# Designing a minibinder against LfgN

The target is LfgN from Enterovibrio.

Target sequence: MESAAPQRIQYFLRSMSNDVKAYNKLLSLLKQQKSLYTERDGKANEANIRLQAPLLQQLRRTSTERMECLISLGLPANEDGVAQLMRELPEKIAAQANLQWTSLHQLILECQEYSANSGHESATFHELARQMTQTDTPQQASPL

Starting binder, 72 residues: MSELEEMKKALKELRRRKAKVAKILKRSGKYMSEDLREYYEDLYEDLKNAIFLLEIDKFIYEEYEEKKEEKQ

Structure prediction before any mutation:
Amino acid sequence: MESAAPQRIQYFLRSMSNDVKAYNKLLSLLKQQKSLYTERDGKANEANIRLQAPLLQQLRRTSTERMECLISLGLPANEDGVAQLMRELPEKIAAQANLQWTSLHQLILECQEYSANSGHESATFHELARQMTQTDTPQQASPL
Amino acid sequence: MSELEEMKKALKELRRRKAKVAKILKRSGKYMSEDLREYYEDLYEDLKNAIFLLEIDKFIYEEYEEKKEEKQ
């Protein structure tokens, strides 16, 4: 019976790299949207929003899946768990992975800043930022 | 050719291409149009990411598949 740990580590690292690219594209779309608001080009604005949607869906899904990877590896689903995972990697890989993790956080904050005029998008970026920096607070678990 | 040797060959080629793009940007970057410079900058980043992804795949292969074969 083969362990799934290698595949979970691989997914975590690969999805992180792909998400940096997705956040850069999303940030570009959000910046463009702000300009389109000024020019009052409604059709271009609607097309821009349609390009954002699949990126947002990807980023929400992969963020959740990375947390699930940490749990499956026996690690906390938070910044401490990420730090523990990075310590298991060769120095060169860990260095790049840590830079990408930091970039993800910064890109989320930038996207949140540019989405201030959209409640739906702003809430999404708030949740994404929370997932990266959340220290679990046991008393805040949702009751069922 | 073994899978590890294929990965090493691909990494060598990707690194060669990245170095060439870096040289183009260093030597010709200020003479390029803004659109052309952005194209090469994006290509450089894409190559850097591709190298990183393949380095991850190679590490996973070496850590789990190559060691498994050595114990046989």

All structures and outcomes here are computed predictions, and none comes from an experiment.

## The middle of helix 2

The first candidate is Arg15Trp + Glu55Thr + Ile56Met, which according to the prediction makes the binder worse at holding the target. Replacing Arg15 removes a positive charge near the target's Lys92, but the tryptophan finds no lasting partner. Binder position 55 trades its salt bridge to Lys92 for contact with target Ile93, while Met56 keeps the isoleucine's contacts with target Gln10 and Leu13 and also reaches Ile93. No single replacement can be blamed. The starting design remains the template, the best design so far and the one on which the next candidate is built.

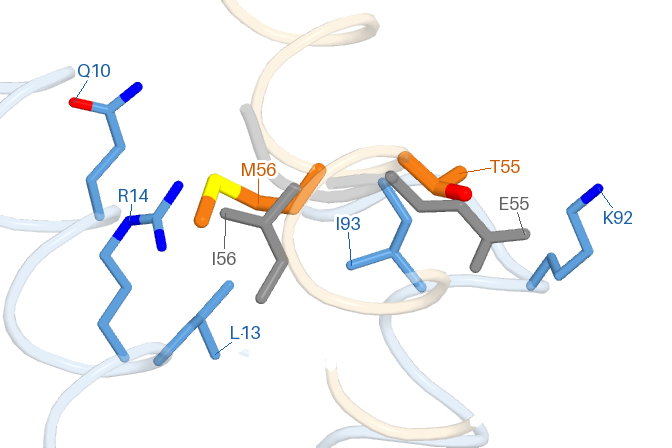
Ile56Met and Glu55Thr, with old side chains in gray, new ones in orange, and target Gln10, Leu13, Lys92 and Ile93 in blue. Each close-up shows one of several predicted models, with close polar atoms joined by dashes; the description keeps to bonds found in a majority of the models.

Carrying Phe52Met + Glu55Val + Asp57Gln, the binder forms a predicted interaction far weaker than the template's. In the template, Phe52 lies against target Ser17, Ile93, Gln96, Ala97 and Gln100, while Glu55 and Asp57 pair with target Lys92 and Arg14. With the ring and both charges gone, the binder cannot be placed reliably, so there are no new contacts to interpret. The set is dropped.

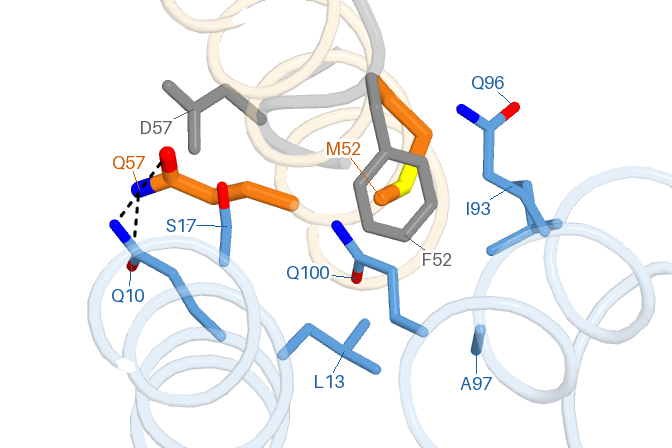
Phe52Met and Asp57Gln, with target residues including Gln10, Ser17, Ile93 and Gln100.

In the Phe59Trp + Ile60Val variant, the binder's modelled hold is stronger. Phe59 touches target Pro90 and Ile93, and the larger indole also reaches Pro6, Ile9 and Leu89. Val60 stays against target Pro6 and Gln10 but gives up Ile9, so the smaller side chain may be making room for the larger one on this nonpolar patch. Binder Asn49 also gains a hydrogen bond to target Gln100. Both replacements enter the template.

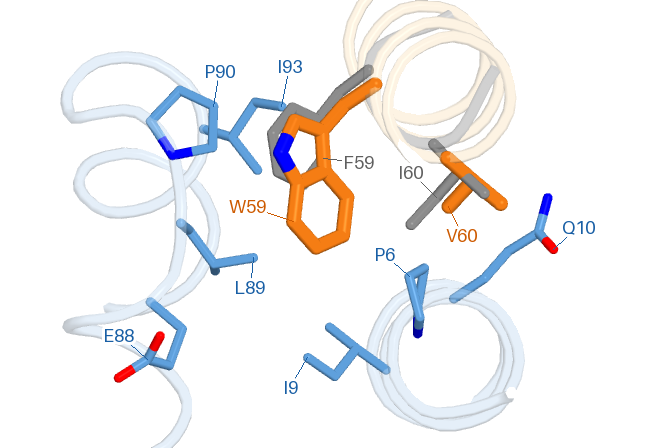
Phe59Trp and Ile60Val among target Pro6, Ile9, Gln10, Leu89, Pro90 and Ile93.

## Helix 1 and the face of helix 2

Ser28Tyr is predicted to make the binder no better or worse at holding the target. Neither side chain at this helix 1 position makes a persistent contact with LfgN, so the added ring apparently has nothing to work with. The template keeps serine.

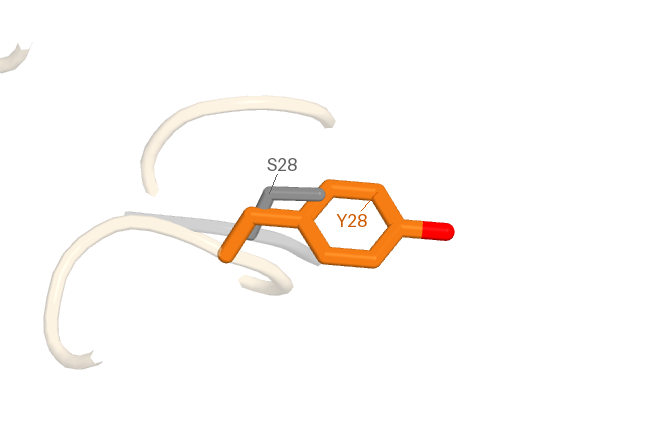
Ser28Tyr, with no target residue near enough to draw.

With Leu53Val + Asp57Tyr, the computed interaction is far weaker than the template's. Leu53 rests against target Arg14, which valine only grazes. Asp57 forms a salt bridge with that same arginine and a hydrogen bond with target Gln10, whereas tyrosine loses both and merely brushes Gln10. The lost polar pairing is a plausible cause, though this candidate alone cannot separate the replacements. Neither is kept.

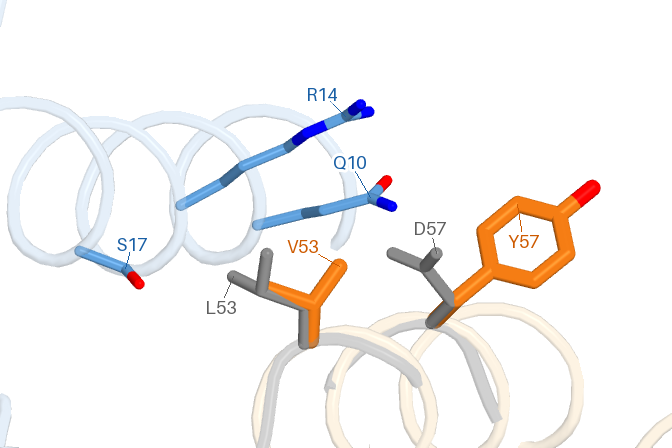
Leu53Val and Asp57Tyr beside target Gln10, Arg14 and Ser17.

In the Lys48Val + Ile56Val + Lys67Arg variant, the predicted hold is stronger. Binder position 48 still only skims target Gln96, and Val56 meets target Gln10 and Leu13 as isoleucine does. Arg67 stays against target Ser3, with its hydrogen bond moving from the backbone of Glu2 to that of Met1. Binder Phe52 gains contact with target Leu13, perhaps because a smaller neighbour one turn away lets the ring settle. The credit belongs to the set, and all three are carried forward.

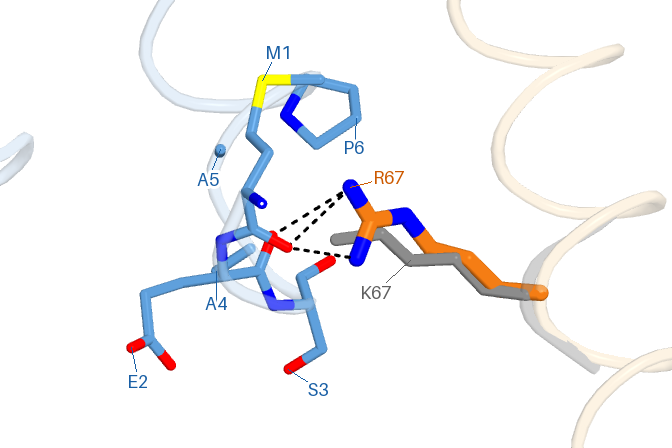
Lys67Arg alongside target residues Met1 through Pro6.

Leu53Val on its own leaves the binder, by prediction, about as good at holding the target. Valine keeps the contact with target Arg14 but not the one with Ser17. Nearby, binder Asn49 loses a hydrogen bond to Ser17, and Phe52 gains that serine while losing target Ile93. The template keeps leucine. This result points to Asp57Tyr as the likely cause of the earlier large loss, although the template has changed in between.

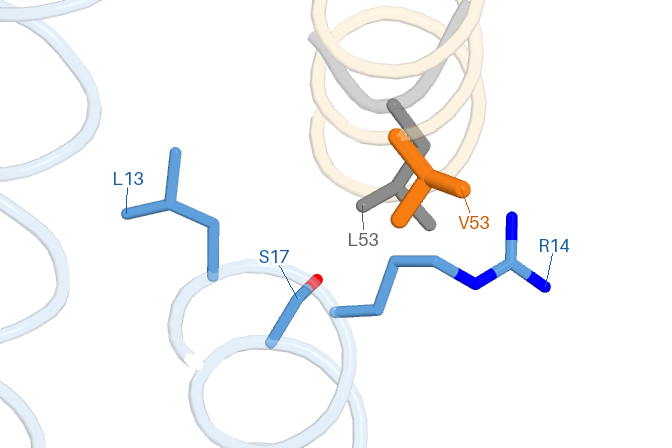
Leu53Val near target Leu13, Arg14 and Ser17.

Carrying Glu55Leu, the binder forms a modelled interaction that roughly matches the template's. Glutamate touches target Lys92 and Ile93 and forms a salt bridge with the lysine, while leucine retains only Ile93. That bridge seems dispensable, as surface ion pairs often are when water competes for both charges. Glu55 stays.

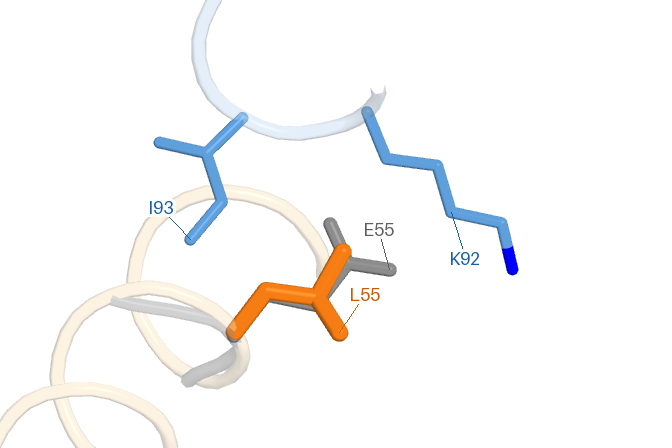
Glu55Leu next to target Lys92 and Ile93.

## Toward the ends of the binder

In the Glu63Ile variant, the hold on the target is expected to be stronger. Both side chains lie against target Pro6, but a branched hydrocarbon is probably a better partner for the proline ring than a carboxylate that prefers to stay hydrated. The neighbours adjust too: binder Tyr64 picks up target Gln7, and Trp59 lets go of Pro6. Ile63 joins the template.

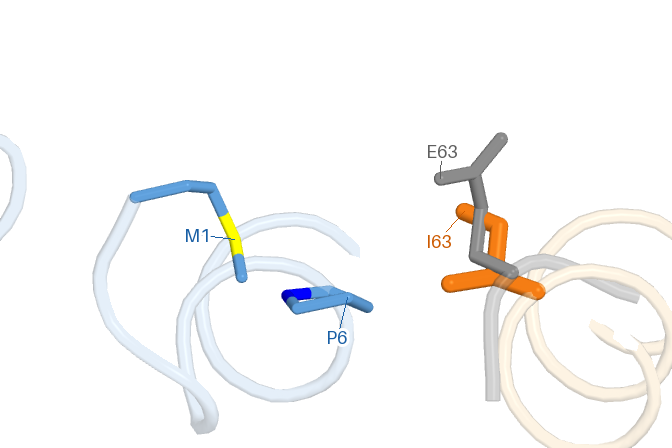
Glu63Ile with target Met1 and Pro6.

According to the prediction, Lys9Glu makes the binder neither better nor worse at holding the target. This helix 1 position has no stable contact with LfgN in either form, which probably explains why even a charge reversal goes unnoticed. It is not adopted.

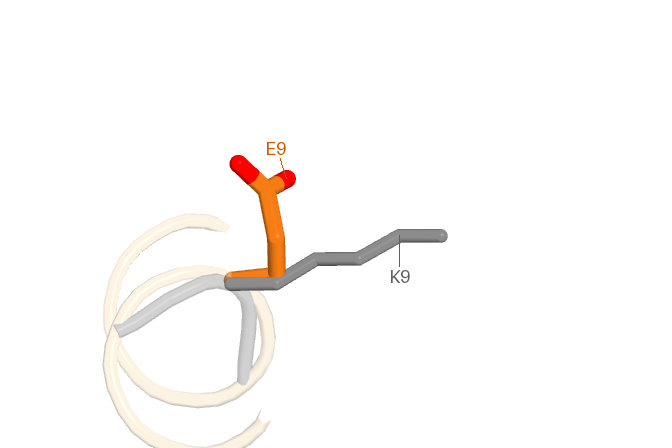
Lys9Glu, with no target residue within drawing range.

## Around binder position 52

With Phe52Ser + Val60Phe, the predicted interaction is far weaker than the template's. Phe52 spans target Leu13 and Ser17 on one helix and Ile93, Gln96, Ala97 and Gln100 on another, while Val60 sits against target Pro6 and Gln10. The variant yields no trustworthy bound arrangement. Serine may leave a hollow and the new phenylalanine may crowd its site, but neither idea can be checked here. Both are discarded.

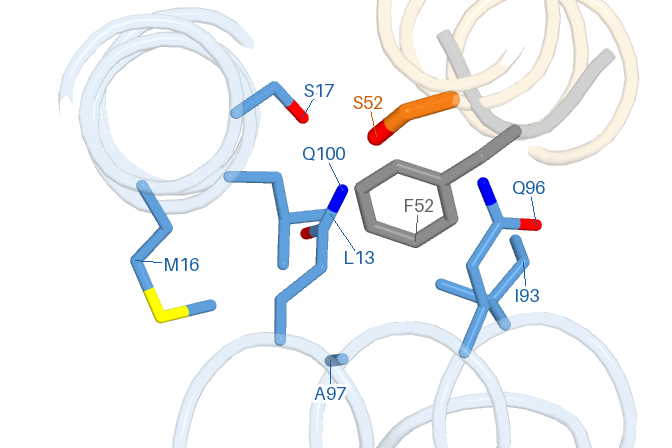
Phe52Ser, with target residues including Leu13, Ser17, Ile93 and Ala97.

In the Phe52Val variant, the computed hold is far weaker. Of the whole target surface that the ring covers, valine reaches only Gln96. This single replacement isolates the position and suggests that being hydrophobic is not enough: the side chain seems to need the size and reach to bridge both target helices. Phenylalanine stays.

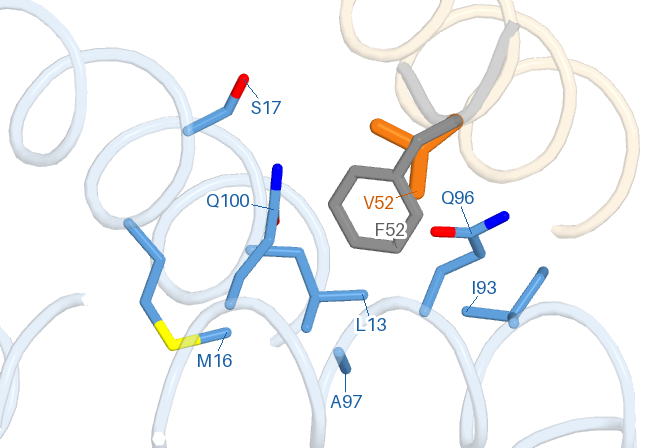
Phe52Val amid target Leu13, Met16, Ser17, Ile93, Gln96, Ala97 and Gln100.

Tyr31Arg + Asn49Ser makes no real difference to how well the binder is predicted to hold the target. Position 31 on helix 1 has no consistent target partner before or after. Binder position 49 exchanges a hydrogen bond to target Gln100 for one to Ser17, possibly an even trade, and Phe52 loses touch with target Ile93. The template is unchanged.

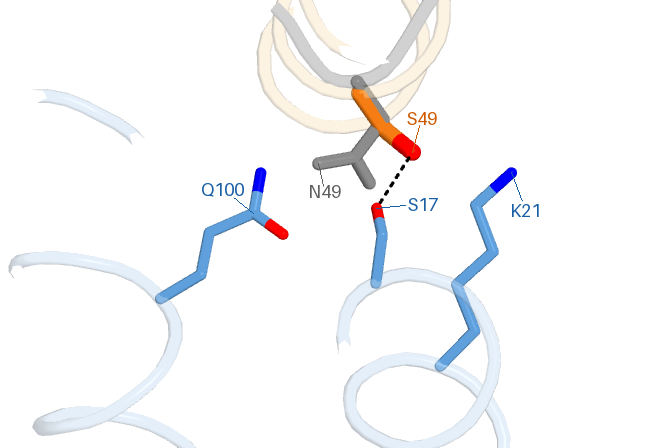
Asn49Ser near target Ser17, Lys21 and Gln100.

Carrying Phe52Ile + Trp59Tyr + Arg67Trp, the binder forms a far weaker modelled interaction than the template does. Ile52 retains only target Gln96 and Gln100, Tyr59 no longer reaches target Ile9, and Trp67 leans on target Pro6 instead of bonding to the Ser3 backbone. Smaller shifts occur at binder Asn49, Glu55 and Val56. Given the Phe52Val result, losing that ring probably accounts for much of the drop, though the other replacements may contribute. None is kept.

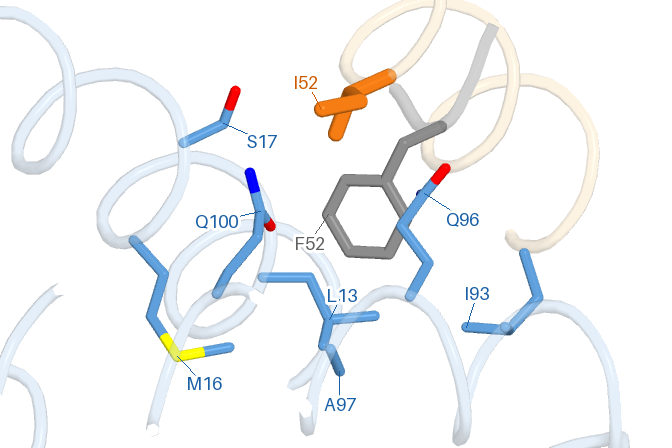
Phe52Ile, with target residues including Leu13, Ile93, Gln96 and Gln100.

## Helix 1 and the rim of the interface

In the Glu6Lys + Arg17Gln + Ala19Gly variant, the predicted hold is essentially unchanged. All three positions lie on the binder's helix 1, and none engages the target in a sustained way before or after. Glycine generally destabilizes helices, but no cost shows in this comparison. The set is left out.

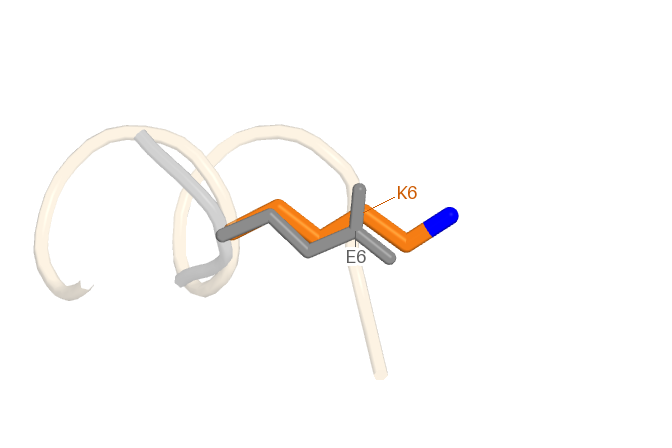
Glu6Lys, with no target residue close enough to show.

Leu53Val + Tyr64Arg is computed to leave the binder no better or worse at holding the target. Valine again preserves the contact with target Arg14. Tyr64 rests on target Gln7, which arginine hardly reaches, so that contact appears to contribute little. The template stays as it is.

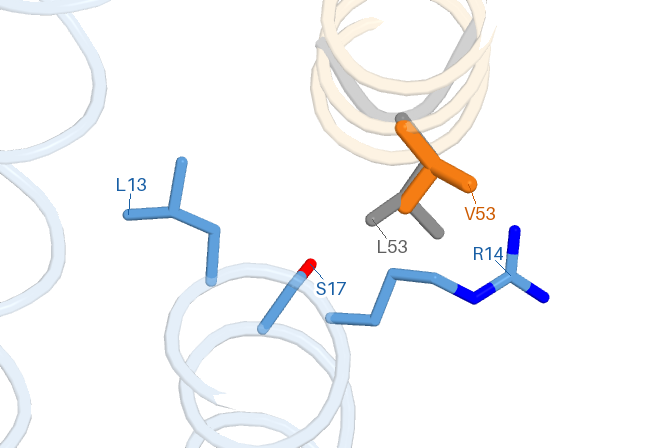
Leu53Val beside target Leu13, Arg14 and Ser17.

With Asp46Glu + Asn49Pro, the predicted interaction is on a par with the template's. Asp46 only skirts target Lys21 in this template, and the longer glutamate forms a salt bridge with it. Pro49 gives up the hydrogen bond to target Gln100 and makes only glancing contact with Ser17, Lys21 and Gln100. The gain and loss may cancel, or both may be minor. Neither replacement is adopted.

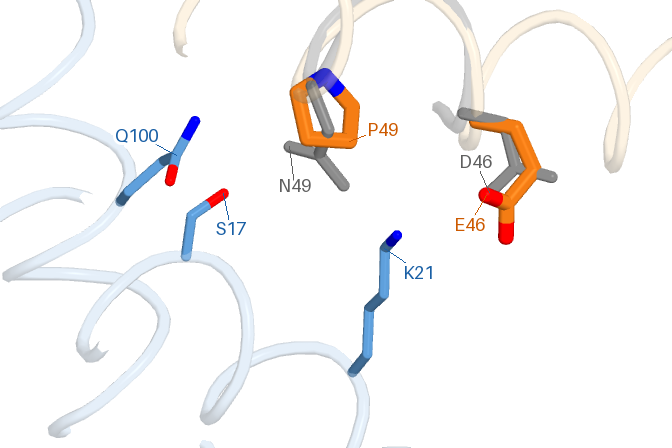
Asn49Pro and Asp46Glu with target Ser17, Lys21 and Gln100.

In the Leu53Thr + Glu55Gly variant, the modelled hold is about the same. Threonine takes over leucine's contact with target Arg14, while glycine loses the salt bridge to target Lys92 and most of the contact with Ile93. Binder Asn49 gains a hydrogen bond to target Ser17. The result fits the tolerance already seen at both positions, and the template is retained.

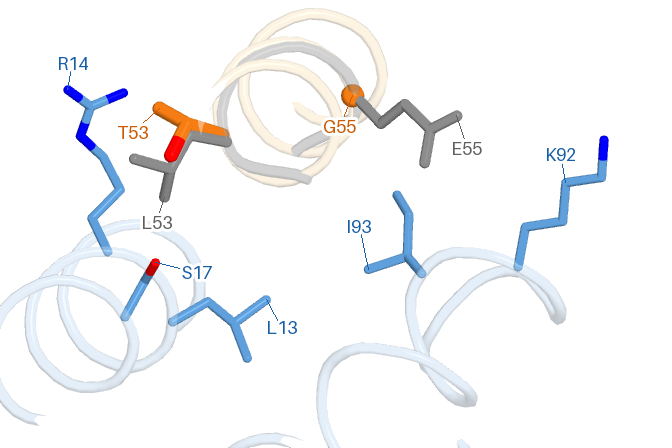
Leu53Thr and Glu55Gly near target Leu13, Arg14, Ser17, Lys92 and Ile93.

## The whole interface

The best design is the template reached with Glu63Ile. It carries Lys48Val + Ile56Val + Phe59Trp + Ile60Val + Glu63Ile + Lys67Arg and is predicted to hold LfgN far better than the starting binder, with a confidently modelled interface.

Final sequence: MSELEEMKKALKELRRRKAKVAKILKRSGKYMSEDLREYYEDLYEDLVNAIFLLEVDKWVYEIYEERKEEKQ

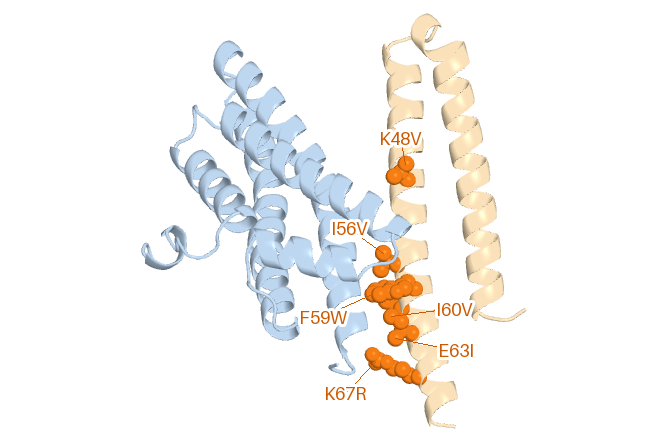
The final complex, with the target in pale blue, the binder in pale orange, and side chains that differ from the start as orange spheres.

The predictions favor a binder that works through one face of helix 2. The clearest preference is for phenylalanine at position 52, bridging the target helices that carry Leu13 and Ile93. Aspartate at 57 also looks important, pairing with target Arg14 and Gln10, though that evidence comes from combined replacements.

Farther along, the predictions favor nonpolar side chains of complementary sizes: a large tryptophan at 59 over target Ile9, Leu89, Pro90 and Ile93, compact valines at 56 and 60, and isoleucine at 63 against target Pro6. Arginine at 67 reaches the backbone at the start of the target chain. Among these, only Ile63 has a benefit shown in isolation.

Binder positions 46, 49, 53, 55 and 64 tolerate some variation without gain, as do the helix 1 positions that make no target contact. What the predictions warn against is removing the ring at 52 or giving up the carboxylate at 57, since every candidate that does either is expected to bind far more weakly.